# Reshaping a minibinder for the molybdopterin synthase sulfur carrier subunit

The target is the bacterial molybdopterin synthase sulfur carrier subunit.

Target sequence: MKITVKLFATLREGRGKIIEMECKEGKKIREILHDLKIEEKEVAILLKNGISSKMDVVPSCGDYLSIFPPVGGG

Starting binder sequence: SLKMRIKRMAKAKLKRFLKVLAKKVGKRPKDTREIVEDAVNLIEQGETEAVNKVIDKVVDAFGKIVDEVMAEVN

All structures and binding effects described here are computed, not measured.

## 1. E49→M

The E49→M variant is predicted to bind less strongly than the starting design. E49, in the binder's fourth helix, rests against the target's G50 and I51. Methionine offers similar reach without the charge, so the polar tip of glutamate may matter beside this loop. The variant cannot be placed reliably on the target, leaving its contacts unknown.

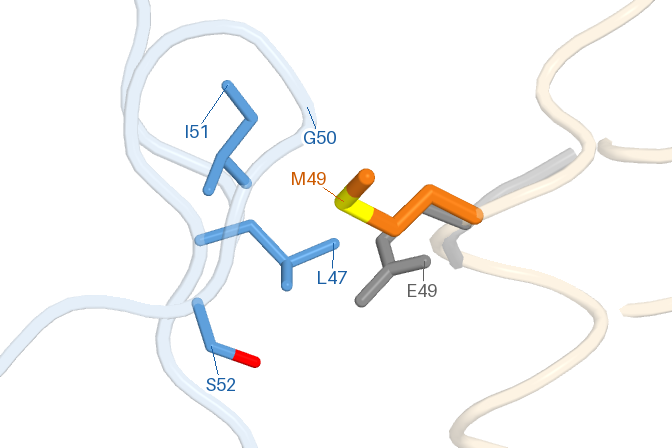
E49→M laid onto the earlier design's pose, with the old side chain in gray, the new one in orange and target residues L47, G50, I51 and S52 in blue. Dashes in these pictures mark polar contacts in a single prediction; the discussion ignores those that don't recur across predictions.

## 2. E49→T

If the binder takes on E49→T, its engagement with the target is expected to be severely impaired. Threonine is polar, but it is short and branched, and may not reach the target's G50 and I51. No dependable binding arrangement emerges. Both replacements here remove a carboxylate, suggesting that neither length nor polarity alone is enough.

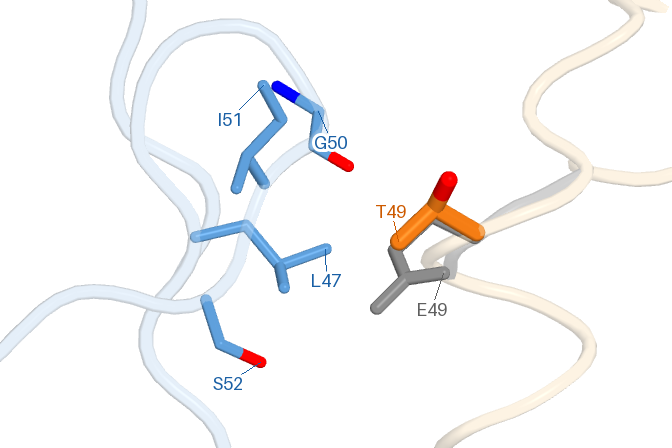
E49→T laid onto the earlier design's pose, beside target residues L47, G50, I51 and S52.

## 3. K57→Y

Carrying K57→Y, the binder is predicted to interact with the target more weakly than the starting design does. K57, in helix 4, lies against the target's I45 and V71. A rigid aromatic ring may fit there less easily than a flexible lysine, although the modelled complex is too uncertain to show a clash.

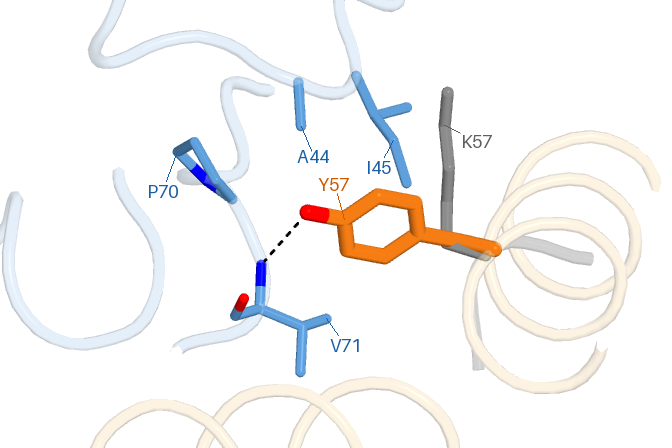
K57→Y with target residues A44, I45, P70 and V71.

## 4. E34→L

The E34→L variant is predicted to bind more strongly than the starting design. Both side chains at this helix 3 position touch the target's A9, but nonpolar leucine is plausibly a better neighbour for alanine's methyl group than a charged glutamate. The binder's K57 also gains contact with the target's A44. E34→L is carried forward in the best design so far.

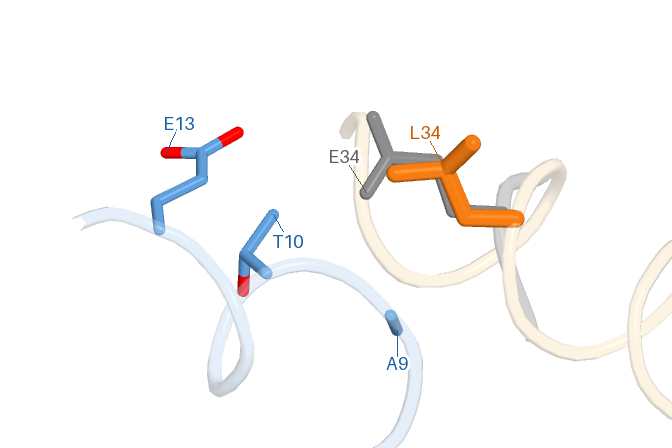
E34→L with target residues A9, T10 and E13.

## 5. Q45→L

If the binder takes on Q45→L, its predicted hold on the target becomes much weaker. Q45, in helix 3, forms a hydrogen bond with the target's K6. Leucine's side chain cannot accept that bond and would leave a greasy group near a charged amine. This is a plausible cause, though the variant's position on the target is unresolved.

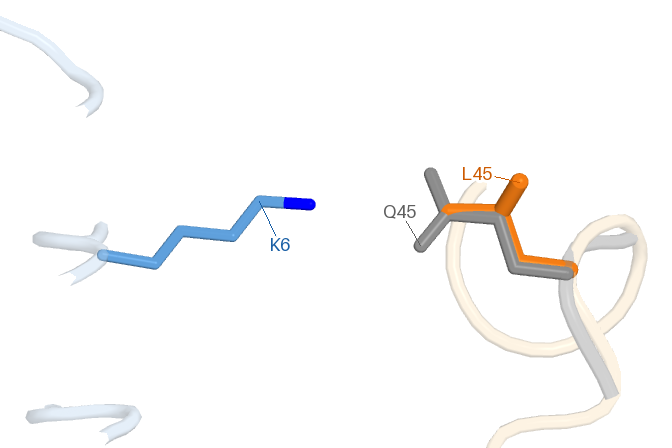
Q45→L with target residue K6.

## 6. L42→V

Carrying L42→V, the binder is expected to bind far more weakly than the best design so far. L42 extends from helix 3 to the target's aromatic F8 and F68. Valine is also hydrophobic, but it is shorter and less comfortable in a helix. With no trustworthy structure for the variant, a failure to reach those rings remains an inference.

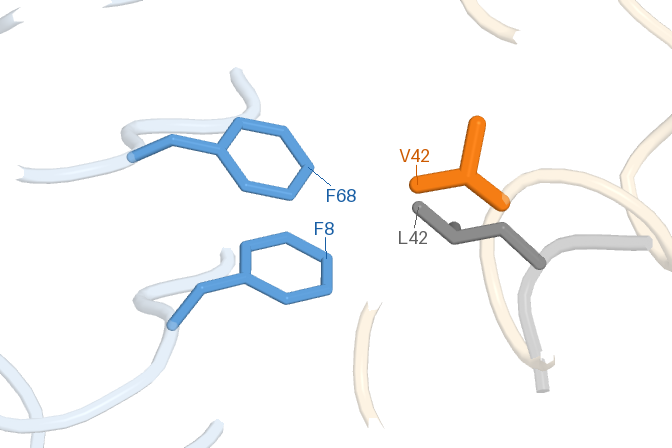
L42→V with target residues F8 and F68.

## 7. K53→L

The K53→L variant is predicted to bind about as strongly as the best design so far. In helix 4, leucine keeps lysine's contact with the target's I45 and also reaches its L47. Elsewhere, the binder's D31 loses a hydrogen bond to the target backbone at T10. The gain and loss may offset each other, and K53 stays.

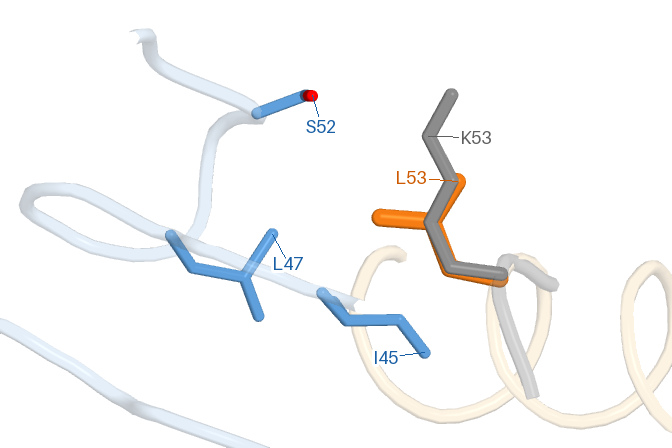
K53→L with target residues I45, L47 and S52.

## 8. E47→M

With E47→M, the binder's modelled engagement with the target is impaired. E47 sits in the loop between helices 3 and 4 and only grazes the target's G50 and Y64. Methionine brushes G50 and S66 instead, while the binder's K57 loses contact with the target's A44. These small shifts do not clearly explain the result.

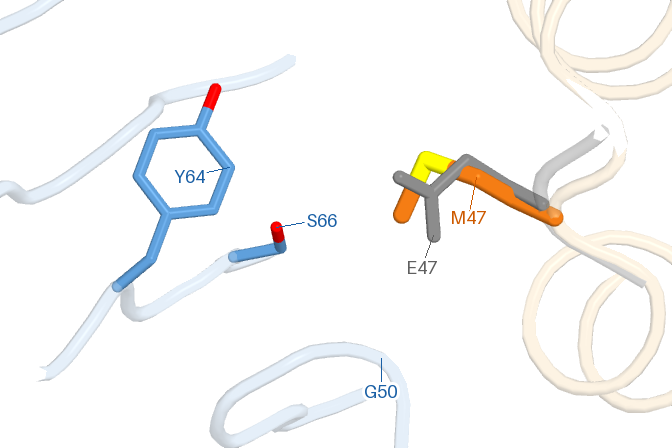
E47→M with target residues G50, Y64 and S66.

## 9. D38→T

Carrying D38→T, the binder has a far weaker predicted interaction than the best design so far. D38, in helix 3, lies against the target's F8, hydrogen-bonds to its backbone at A9 and forms a salt bridge with its R12. Neutral threonine cannot supply that charge pairing, which may be why the variant finds no convincing placement.

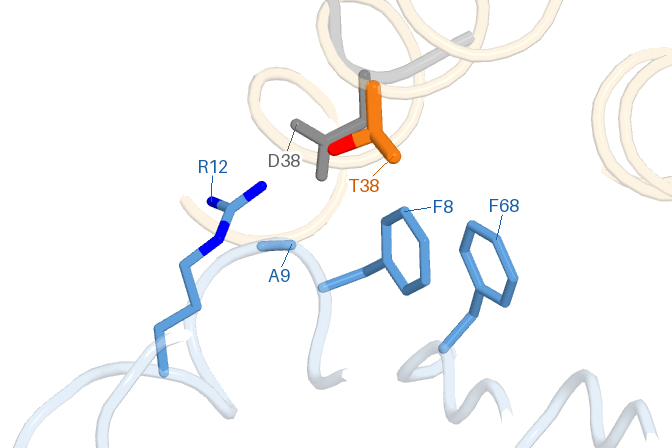
D38→T laid onto the earlier design's pose, beside target residues F8, A9, R12 and F68.

## 10. D31→R

The D31→R variant is predicted to bind more strongly than the best design so far. D31, early in helix 3, hydrogen-bonds to the target's T10 and touches its P69. Arginine keeps the P69 contact and bonds instead to the target backbone at P70 and G72. Its long side chain, rich in hydrogen-bond donors, seems well suited to the carbonyls of the target's tail.

Nearby, the binder's T32 shifts its hydrogen bond along the target backbone from G72 to V71. Binder residues P29 and K30 lose contact with the target's G72 and T10, respectively. D31→R joins E34→L in the best design so far.

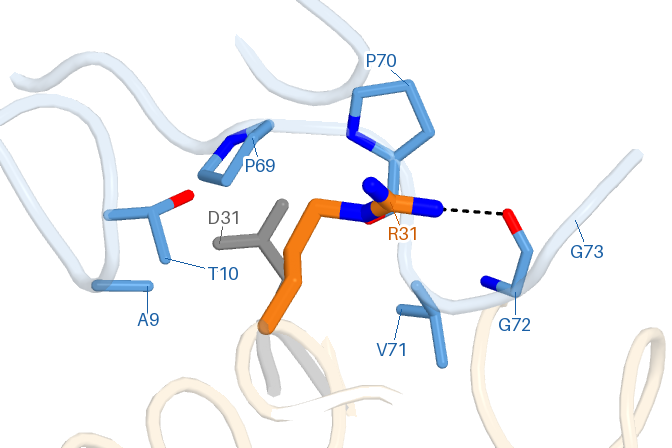
D31→R with target residues A9, T10 and P69 through G73.

## 11. E47→L

If the binder takes on E47→L, its engagement is expected to be greatly reduced. In the best design so far, the binder's loop residue E47 now hydrogen-bonds to the target's Y64. Leucine cannot make that bond and has no lasting contact with the target. A hydrophobic side chain may simply be a poor match for this loop position.

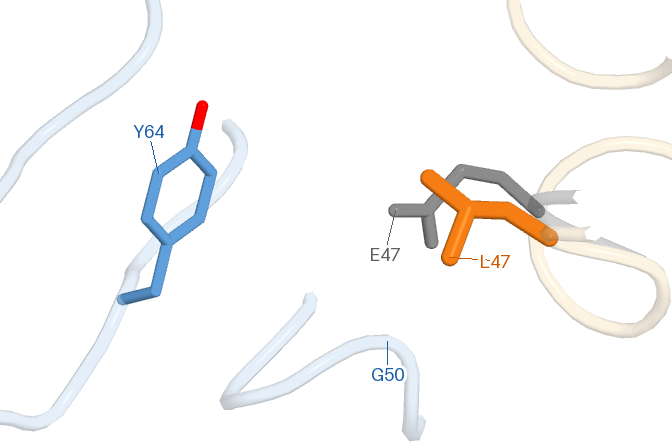
E47→L with target residues G50 and Y64.

## 12. I35→N

Carrying I35→N, the binder is predicted to hold the target far less tightly than the best design so far does. I35, in helix 3, nestles against the target's P69 and V71. Asparagine would bring a polar amide to these nonpolar side chains, probably giving up water with little in return. The variant has no reliable bound structure to confirm this.

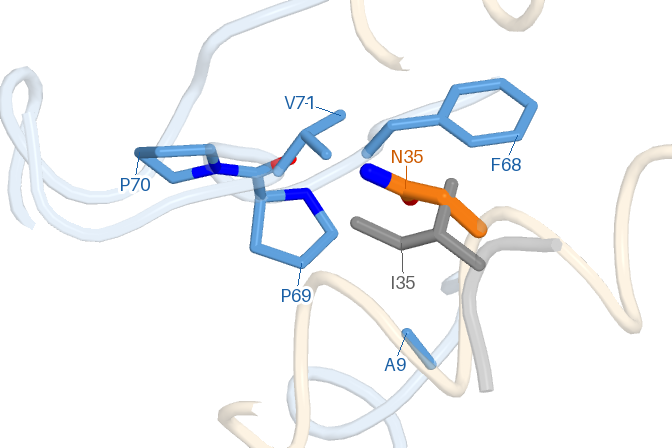
I35→N laid onto the earlier design's pose, beside target residues A9 and F68 through V71.

## 13. V54→F

The V54→F variant is expected to bind much less strongly. V54, in helix 4, meets the target's F68. Aromatic rings can pair favorably, but they need room, and a space that suits valine may be too tight for phenylalanine. How this variant would sit on the target remains uncertain.

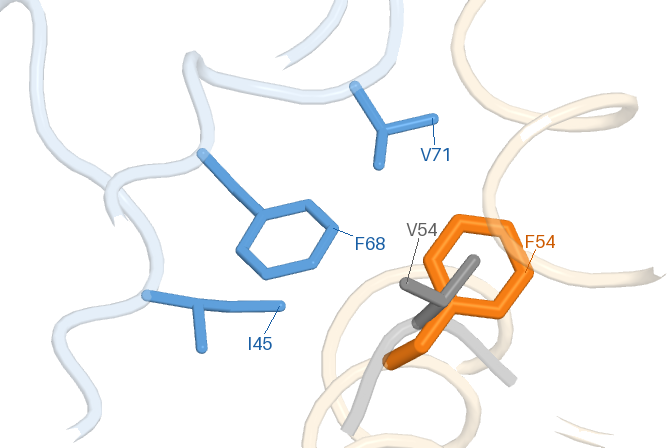
V54→F with target residues I45, F68 and V71.

## 14. E47→I

With E47→I, the binder's computed engagement is sharply impaired. The hydrogen bond from this loop position to the target's Y64 disappears, and isoleucine only skims the target's G50. As with methionine and leucine, a nonpolar side chain appears unable to stand in for glutamate.

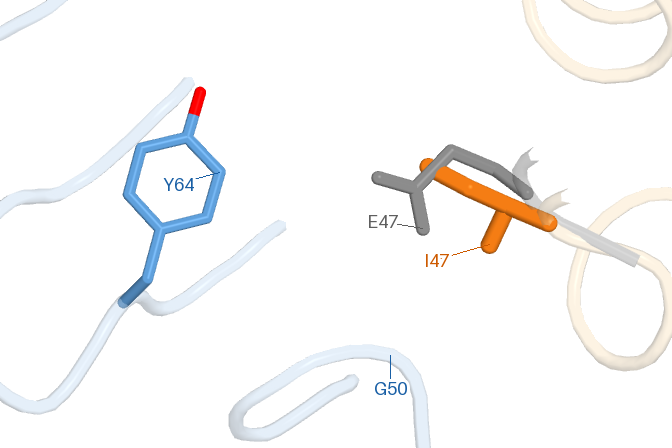
E47→I with target residues G50 and Y64.

## 15. P29→S

Carrying P29→S, the binder forms a predicted interaction far stronger than that of the best design so far. P29, in the loop before helix 3, has no persistent target contact, whereas serine hydrogen-bonds to the target backbone at G72. Unlike proline, serine can donate hydrogen bonds, and its freer backbone may help the loop settle against the target's tail.

The binder's T32 moves its bond from the target's V71 back to G72, and the binder's E49 gains contact with the target's L47 and a hydrogen bond to its S52. Binder residues V58 and F62 both lose contact with the target's V71. The benefit may therefore reflect a wider adjustment. P29→S is kept alongside D31→R and E34→L.

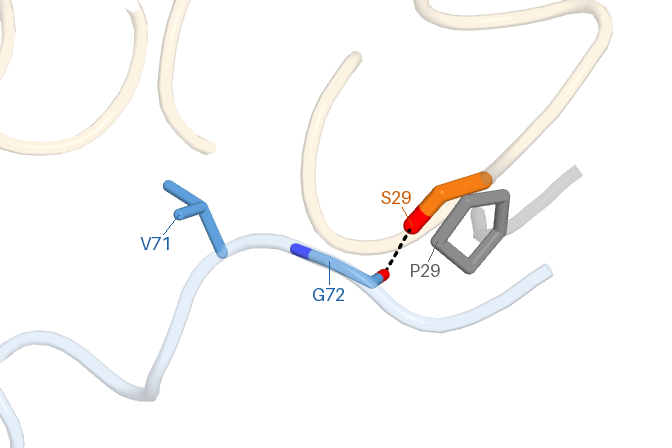
P29→S with target residues V71 and G72.

## 16. D38→W

The D38→W variant is predicted to bind far less strongly. The aspartate in helix 3 still engages the target's F8, A9 backbone and R12. Tryptophan adds bulk and removes the charge, and no credible complex emerges. Since small threonine also fares badly, the missing carboxylate is a likelier common cause than size.

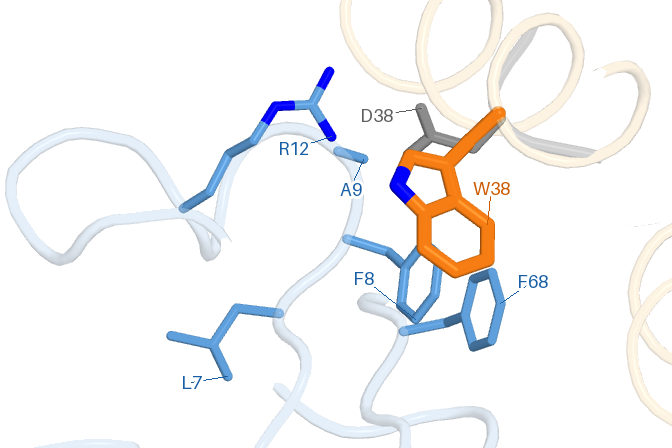
D38→W laid onto the earlier design's pose, beside target residues L7, F8, A9, R12 and F68.

## 17. E47→Y

If the binder takes on E47→Y, its engagement is expected to suffer greatly. Here glutamate and tyrosine alike make only glancing contact with the target's G50 and Y64. However, binder residues E49 and A50 lose contact with the target's L47, and A50 also parts from the target's F68. Changing the loop may disturb how the start of helix 4 sits.

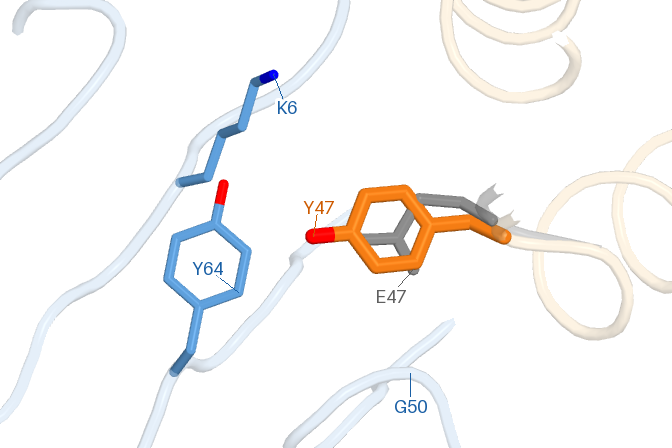
E47→Y with target residues K6, G50 and Y64.

## 18. K57→A

Carrying K57→A, the binder is expected to roughly match the best design so far in binding strength. Alanine keeps this helix 4 position in touch with the target's V71 but gives up its I45. Lysine's charge and length thus seem dispensable, which points to bulk or shape as the trouble with tyrosine. The replacement is not carried forward.

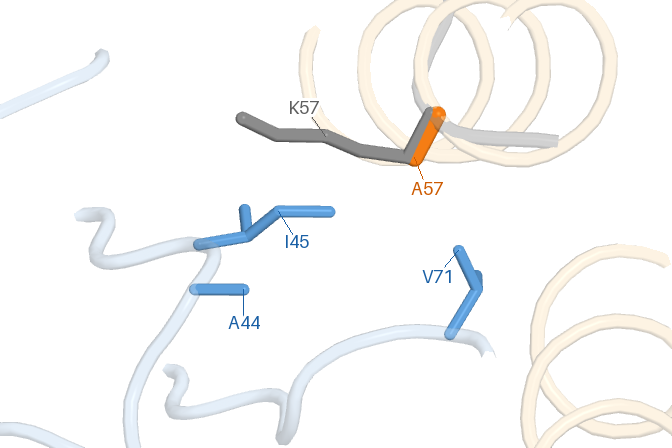
K57→A with target residues A44, I45 and V71.

## 19. V54→L

The V54→L variant is predicted to bind much more weakly. Leucine retains valine's contact with the target's F68 and also reaches its I45. Yet the binder's E49 no longer rests against the target's L47 and S52, and the binder's A50 loses L47 too. Together with the phenylalanine result, this suggests that extra bulk here pushes helix 4 out of place.

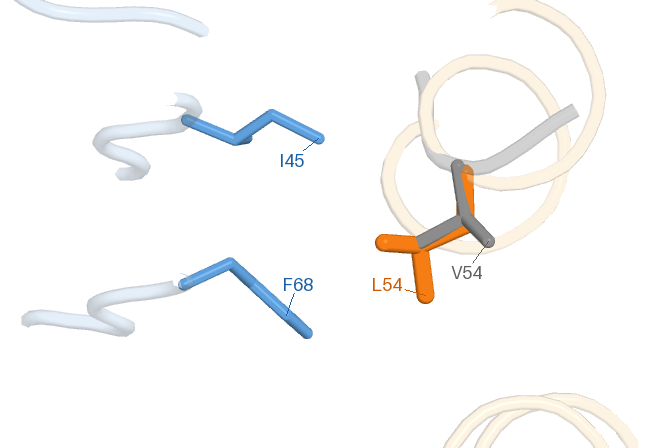
V54→L with target residues I45 and F68.

## What this target wants from a binder

The best design overall combines P29→S, D31→R and E34→L. Its modelled interface is confident, and it is predicted to bind far more strongly than the starting design.

Final binder sequence: SLKMRIKRMAKAKLKRFLKVLAKKVGKRSKRTRLIVEDAVNLIEQGETEAVNKVIDKVVDAFGKIVDEVMAEVN

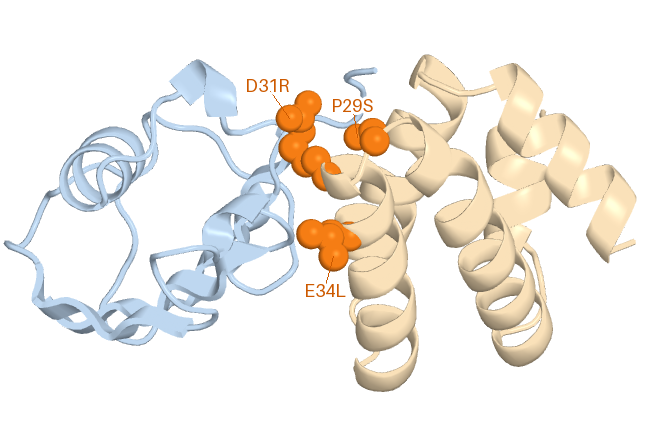
The whole final complex, with the target in pale blue, the binder in pale orange and the side chains that differ from the start as orange spheres.

The predictions favor hydrogen-bond donors facing the backbone of the target's tail, namely serine at binder position 29 and arginine at 31, alongside the existing T32. Along helix 3, they favor nonpolar side chains: leucine at 34 against the target's A9, isoleucine at 35 against its P69 and V71, and leucine at 42 against its F8 and F68.

They also favor keeping the binder's D38 paired with the target's R12, and the binder's E49 beside the target loop from G50 to S52. The binder's Q45 and E47 outperform their tested replacements, although neither has a firm target contact in the final model. In helix 4, compact valine is preferred at 54, while 53 tolerates leucine and 57 tolerates alanine.

The predictions argue against removing the binder's acidic groups at 38, 47 or 49, shortening 42, making 35 polar or 45 nonpolar, enlarging 54, or placing a bulky ring at 57.